Our target is copper resistance protein C from Gammaproteobacteria, with this sequence: MKSSNVIRSFALVLAIAAGQFSLQVAHAHAALQQSTPAANAVVASPGQIDLVFNETLIPRASRLKLLMKHGSSTMPIENFTTEIVNNGKTLRAKLPGPLAPGVYTVEYRAVGGDNHPMPGSFSFTVR

We start from a minibinder of 63 residues: QPLFYFWDDYDEYLYRQFVRRGLAPRLRAEKARLRAAGGASDIEIQSALFEIMLQEELRRRAQ

Backbone model:
Amino acid sequence: MKSSNVIRSFALVLAIAAGQFSLQVAHAHAALQQSTPAANAVVASPGQIDLVFNETLIPRASRLKLLMKHGSSTMPIENFTTEIVNNGKTLRAKLPGPLAPGVYTVEYRAVGGDNHPMPGSFSFTVR
Amino acid sequence: QPLFYFWDDYDEYLYRQFVRRGLAPRLRAEKARLRAAGGASDIEIQSALFEIMLQEELRRRAQ
Repeated sequence: MKSSNVIRSFALVLAIAAGQFSLQVAHAHAALQQSTPAANAVVASPGQIDLVFNETLIPRASRLKLLMKHGSSTMPIENFTTEIVNNGKTLRAKLPGPLAPGVYTVEYRAVGGDNHPMPGSFSFTVR
Repeated sequence: QPLFYFWDDYDEYLYRQFVRRGLAPRLRAEKARLRAAGGASDIEIQSALFEIMLQEELRRRAQ
């Protein structure tokens, strides 16, 4: 009695072939690779803030905020401009003048080619 | 209390288009869902709402 071995082998091959059609297109999300100032750094007042990402950003959808710690609350710093540099991978804030000594938080929203916004934050200290 | 905090004029544009189409209930539902699930920060919630509006605008433009 050998008639069912071919059917069992055929079913196994079909299961393997069906598994091969489970191709998933992994969309790369924007991810922060490094910043200047670095997270938790203590620095002299920077002239600019750079966020370096793993991929090219969409400029109109990628933004940052700069917040100064003020007691138990924060005060936004709003008088800077932003640009995208480094072949689209760096979100830069250009500061118009010195930052006062204190603790600052950078909040960001980075959007790459998959149109998926990736939020994040880090802090640094100006001495 | 605002449903969505604008980062800039582009955020406001997307929000106003979204509301004009009668789609604001989707933002309220998603915000409520994320708050009930817990663990999402304010900027993560804002980013999720922005994504909903961005994807709808991109879909509309492709029509």

The site is a face of the target's beta sheet and its surroundings. One strand presents Arg63, Leu64 and Lys65, another Glu107, Tyr108 and Arg109. Beside them, a loop carrying Asn115, His116 and Pro117 leads into a strand at Pro119, while Arg60 and Ala61 sit in a helical stretch. Every structure and binding effect you will meet here is computed, not measured, and may be mistaken.

The binder lays Trp7, from a loop, across the strands. Its Asp8 pairs with target Arg63, and in its first helix Tyr10 rests on target Arg60 and Asp11 pairs with target Arg109. Its third helix runs from target Pro119 to Asn115, with Phe50 near the middle. At each step we edit the best design so far, which I call the current lead, and compare the result with it.

We begin with Phe50His. This change in the binder is predicted to decrease its affinity for the target sharply. Phe50 lies against target Ala61, Arg109 and Pro117, and with histidine there the binder has no reliable placement. A smaller, more polar ring probably makes a poor partner for a methyl group, a proline ring and the stem of an arginine. We keep the phenylalanine.

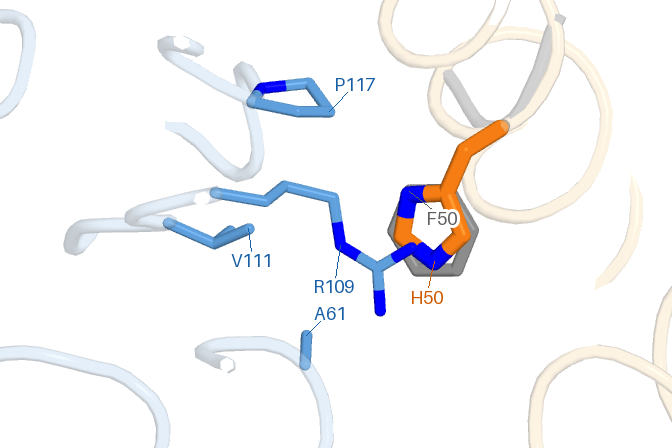
Phe50His is overlaid on the earlier pose, with the old side chain gray, the new one orange, and target Ala61, Arg109, Val111 and Pro117 blue. Throughout, dashed lines are the polar contacts of just the one model drawn; some don't hold up in repeat predictions, and the text doesn't count them.

Following Ile43Leu, the target is expected to be bound better than by the current lead. Isoleucine, in the third helix, touches target Glu107 and Pro119; leucine keeps both and also reaches Gly120. Moving the branch one carbon outward seems to fit the same hydrocarbon bulk more closely to the strand. Leu43 goes forward.

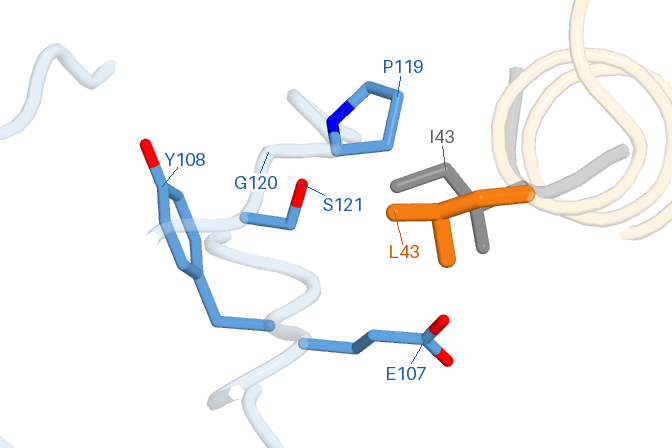
Ile43Leu is shown with target Glu107, Tyr108, Pro119, Gly120 and Ser121.

Leu58Ile likely makes the binder neither tighter nor looser than the current lead. Farther along the third helix, either isomer leans on target Asn115, and binder Trp7 picks up target Glu107 with no evident net benefit. The branch point appears to matter little at this edge, and Leu58 stays.

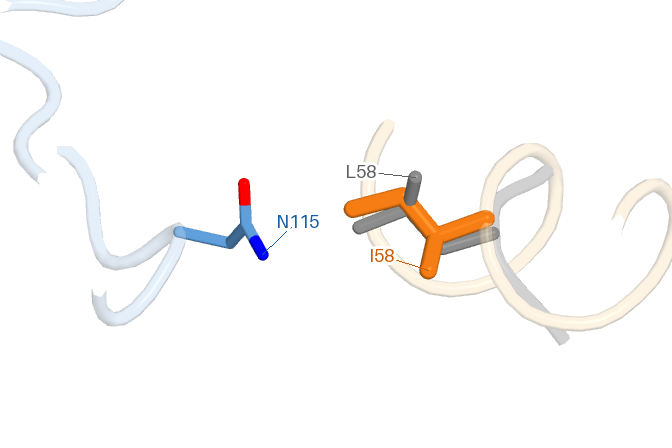
Leu58Ile appears beside target Asn115.

The Ser47Asp change greatly decreases the binder's computed affinity. In the current lead, Ser47 sits on the third helix against target Pro119; with aspartate, no dependable complex emerges. My reading is that a carboxylate pressed against proline gives up water and gets little in return. We set this edit aside.

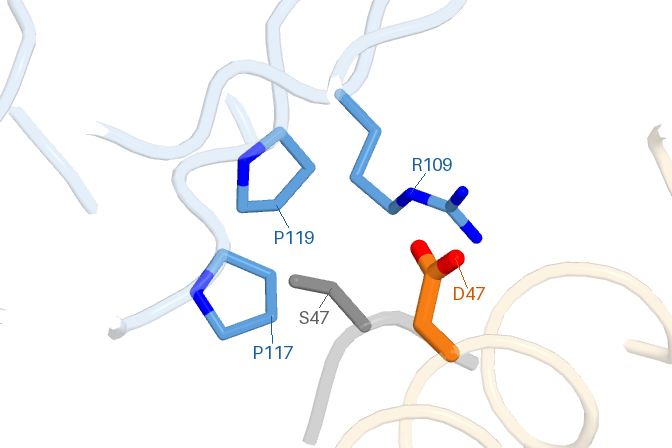
Ser47Asp is shown among target Arg109, Pro117 and Pro119.

Following Trp7Glu + Phe50Trp + Gln55Asn, the target is predicted to be bound far worse. The binder no longer settles into a clear position. We have replaced the broad ring across the target's strands with an acid, enlarged the ring beside target Pro117, and shortened the amide that hydrogen bonds to the backbone of target Asn115. Any of these could hurt, and none is kept.

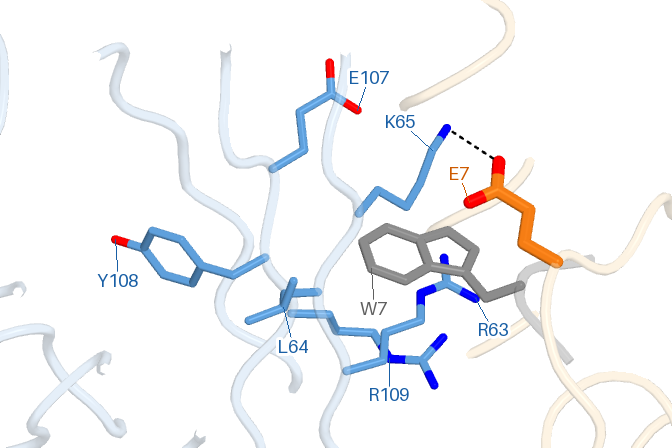
Trp7Glu is drawn with target Arg63 through Lys65 and Glu107 through Arg109.

Asp9Glu + Tyr10Gln + Leu54Gln likely makes a much looser binder, as modelled. Before the edits, Asp9 has no persistent partner, Tyr10 covers target Arg60, and Leu54 meets target Asn115; afterward, the whole arrangement is uncertain. Trading a ring and a hydrocarbon for flexible amides may cost packing, but we cannot separate the effects. The current lead stands.

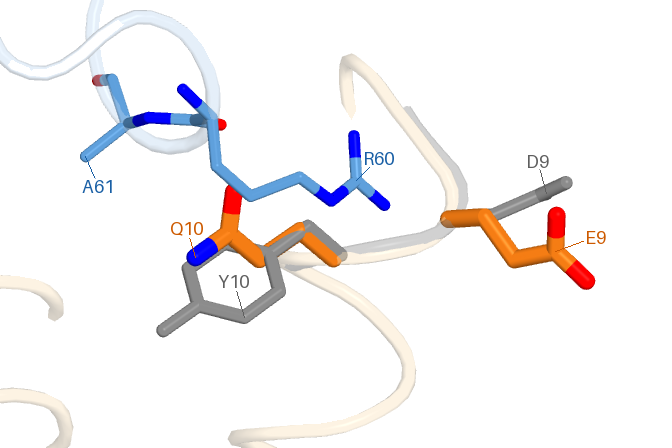
Tyr10Gln and Asp9Glu are superimposed on the earlier pose near target Arg60 and Ala61.

Within the binder, Phe6Tyr brings a large drop in predicted affinity. This loop residue neighbors Trp7, yet neither phenylalanine nor tyrosine keeps up any contact with the target. The contacts do not explain why an added hydroxyl costs so much, and we leave it out.

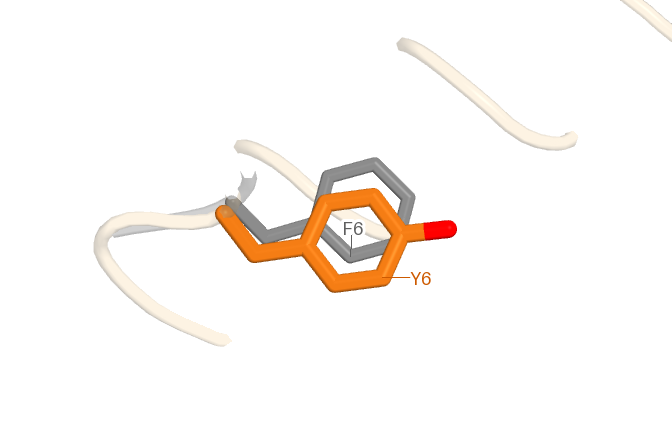
Phe6Tyr is shown with no target residue near enough to draw.

Following Tyr5Glu, we expect the target to be bound better. Tyrosine at this loop position has no lasting contact, whereas glutamate forms a salt bridge with target Lys65, and binder Trp7 now also touches target Glu107. An acid facing a lysine at the rim of the site is a plausible source of the gain. Glu5 joins Leu43 in the current lead.

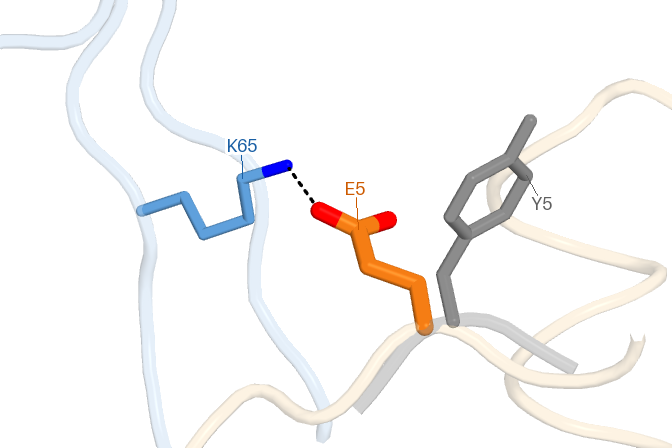
Tyr5Glu appears with target Lys65.

Leu58Ile, now tried with Glu5 in place, leaves the predicted binding about as tight as that of the current lead. Both side chains again rest on target Asn115. Seeing this in two backgrounds supports the idea that this spot accepts either shape, and we retain leucine.

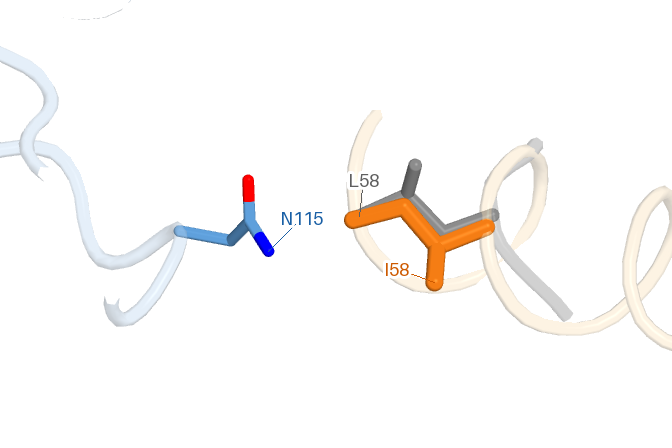
Leu58Ile is drawn next to target Asn115.

The combined change Ser47Thr + Phe50Leu + Leu54Phe steeply decreases the modelled affinity. All three lie along the third helix, where the original residues cover target Pro119, the patch around Pro117, and Asn115, respectively. The variant finds no convincing way to sit on the target. Losing the ring at 50 is one suspect and added bulk at 54 another, but nothing here isolates either, so all three are dropped.

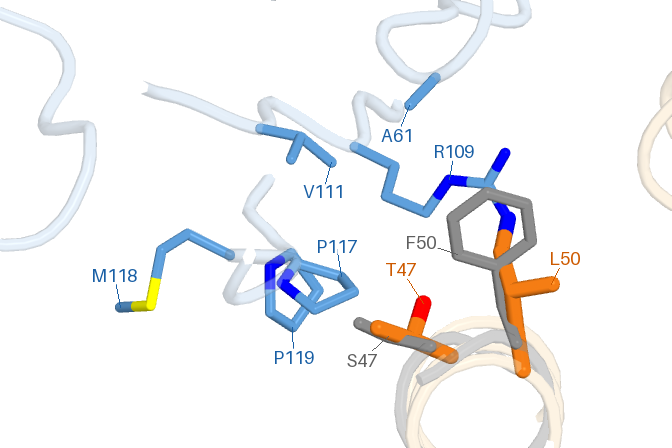
Ser47Thr and Phe50Leu are shown with target Ala61, Arg109, Val111 and Pro117 through Pro119.

Following Trp7Tyr, the target is predicted to be bound worse than by the current lead. Tyrosine still reaches target Arg63, Leu64, Lys65 and Arg109, but lets go of Glu107 and Tyr108. Binder Ser47 gains a hydrogen bond to the backbone of target Pro117, which does not make up the difference. Tryptophan's fused rings apparently span the strands more fully, and Trp7 remains.

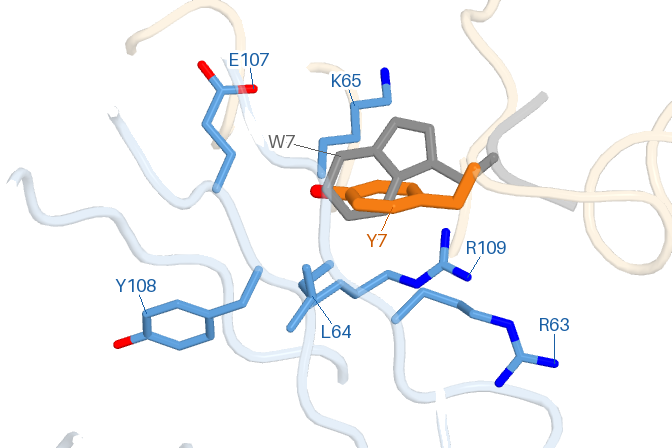
Trp7Tyr is viewed against target Arg63 through Lys65 and Glu107 through Arg109.

Leu54Ile is computed to make a far looser binder. Leucine packs against target Asn115, while isoleucine only grazes Asn115 and Ala61. Branching close to the backbone may shorten the useful reach or suit the helix less well, though the penalty is large for so modest a change in contacts. We stay with Leu54.

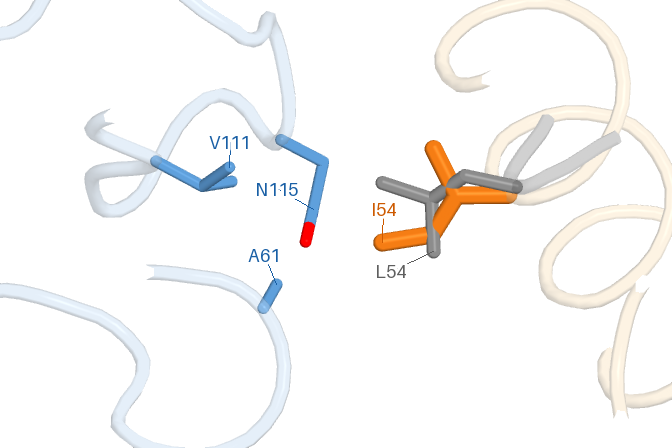
Leu54Ile is shown with target Ala61, Val111 and Asn115.

Within the binder, Phe6Pro + Phe18Ala + Ser47Val increases the predicted affinity. Where serine touches only target Pro119, valine also meets Arg109 and Pro117, so a small hydrophobic group may fill the space by the prolines. Position 6 in the loop and position 18 in the first helix have no regular target contact before or after, though they could affect the binder's shape. Meanwhile, binder Leu54 loses its contact with target Asn115. The credit belongs to the set, and all three edits enter the current lead.

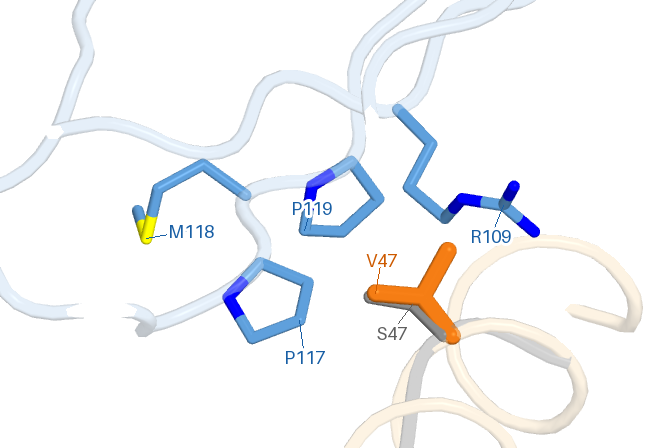
Ser47Val appears with target Arg109, Pro117, Met118 and Pro119.

Following Glu5Pro + Trp7His + Glu51Met, the target is expected to be bound much more weakly. The variant cannot be placed with any assurance. In the current lead, Glu5 no longer holds a steady contact, Trp7 spans the strands, and Glu51 lies against target His116 and Pro117. Shrinking Trp7 is a reasonable suspect, given what tyrosine does there, but the other edits may contribute. We take none forward.

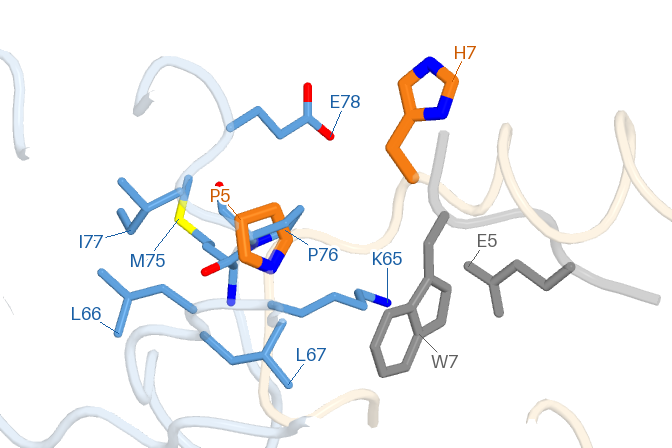
Trp7His and Glu5Pro are overlaid on the earlier pose, with target Lys65 through Leu67 and Met75 through Glu78 drawn.

Leu43Lys likely gives a looser binder, by prediction. Lysine makes a salt bridge with target Glu107 but gives up leucine's packing on Glu107, Pro119 and Gly120. Elsewhere, binder Leu54 gains target Ala61 and Val111, and binder Val47 loses target Arg109. The charge pair seems to be worth less than the snug nonpolar fit it replaces, so Leu43 stays.

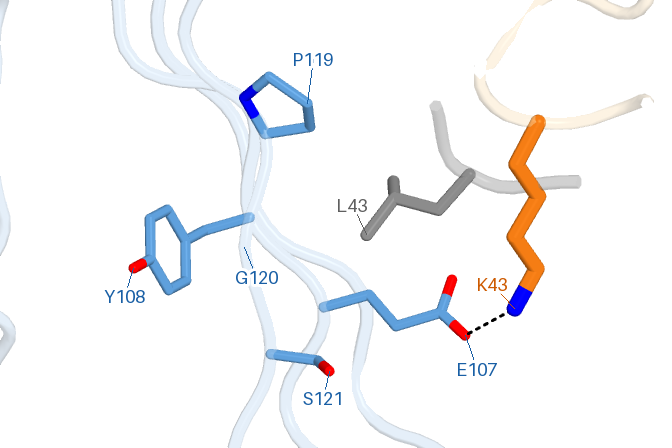
Leu43Lys is drawn with target Glu107, Tyr108 and Pro119 through Ser121.

The Asp8Glu + Leu43Asp + Phe50Trp change severely decreases the computed affinity, and no well-defined complex remains. It lengthens the acid paired with target Arg63, puts a negative charge where leucine meets target Glu107, and enlarges the ring beside target Ala61 and Pro117. Repulsion and crowding are both possible, although Phe50Trp has only appeared alongside other edits. The current lead is unchanged.

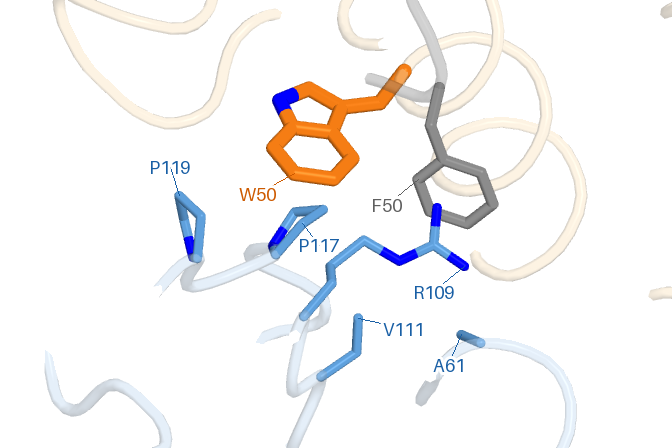
Phe50Trp is shown among target Ala61, Arg109, Val111, Pro117 and Pro119.

Following Asp11Glu, the target is predicted to be bound far less well. Both acids form a salt bridge with target Arg109, so the contacts alone offer no explanation. Perhaps the extra methylene adds flexibility or strains the geometry around an arginine that binder Trp7, Val47 and Phe50 also lean on. We keep aspartate.

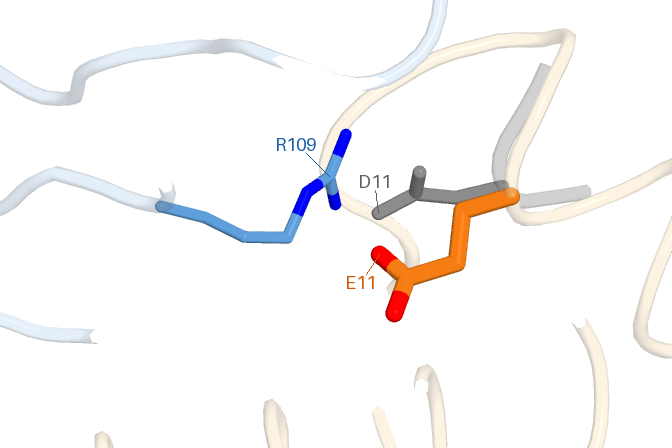
Asp11Glu appears beside target Arg109.

Phe50Gln is expected to make the binder much looser than the current lead. The ring that covers target Ala61, Arg109 and Pro117 is gone, and the binder's position becomes unclear. As with histidine, a single polar replacement is enough, which suggests that this patch needs a broad nonpolar face. Phe50 is retained.

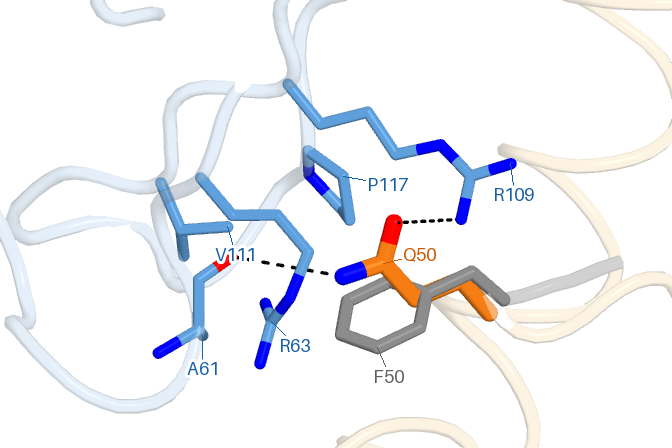
Phe50Gln is shown with target Ala61, Arg63, Arg109, Val111 and Pro117.

Within the binder, Leu43Glu greatly decreases the predicted affinity. Glutamate abandons the packing on target Glu107, Pro119 and Gly120 and pairs with Arg109. Other contacts shift too: binder Asp11 gains a bridge to target Arg63 and binder Leu54 meets target Ala61 and Val111, while binder Asp8 and Phe50 stop packing against target Arg63 and Arg109, respectively. Since either charge at 43 fares worse than leucine, lost packing is the likely common cause, with repulsion from target Glu107 perhaps adding to it here. The edit is discarded.

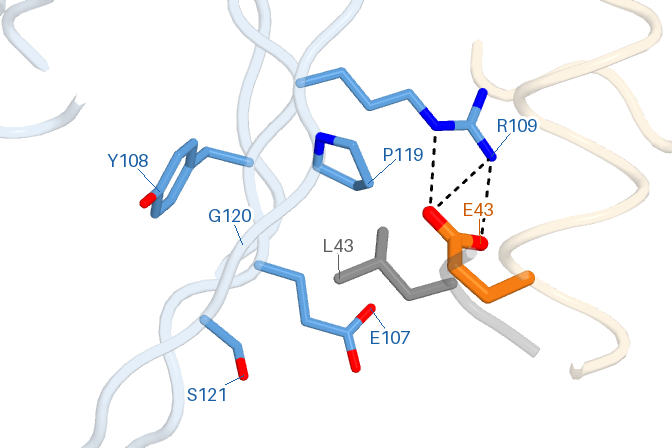
Leu43Glu is drawn with target Glu107 through Arg109 and Pro119 through Ser121.

That leaves Tyr5Glu + Phe6Pro + Phe18Ala + Ile43Leu + Ser47Val as the best design overall. It is predicted to bind far better than the starting design, and its interface is modelled with confidence.

Here is its sequence: QPLFEPWDDYDEYLYRQAVRRGLAPRLRAEKARLRAAGGASDLEIQVALFEIMLQEELRRRAQ

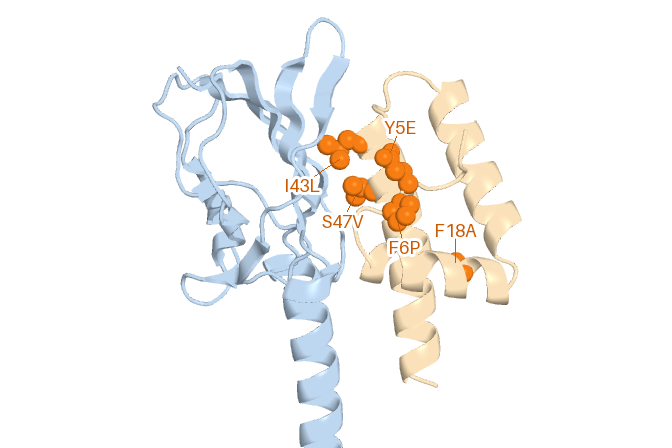
The whole final complex shows the target in pale blue and the binder in pale orange, with side chains that differ from the start as orange spheres.

So what does this target want from a binder? The predictions favor an aromatic center, with tryptophan at binder position 7 spanning the strands and phenylalanine at 50 against target Ala61, Arg109 and Pro117. Beside target Pro119 they favor aliphatic side chains: leucine at 43 and, on the evidence of a combined step, valine at 47. Around this center they favor acids facing the target's basic residues, with binder Asp8 at target Arg63 and specifically aspartate at 11 for target Arg109. Glutamate at 5 also helps, although its bridge to target Lys65 does not persist in the final design. Binder Tyr10, Glu51 and Gln55 line the rim, but none is tested alone.

The predictions argue against smaller rings at 7, polar residues at 50, aspartate at 47, and either charge at 43, even when a new salt bridge forms. They also call for care with edits that look conservative. Isoleucine serves as well as leucine at 58, but Leu54Ile, Asp11Glu and Phe6Tyr each carry a large predicted cost.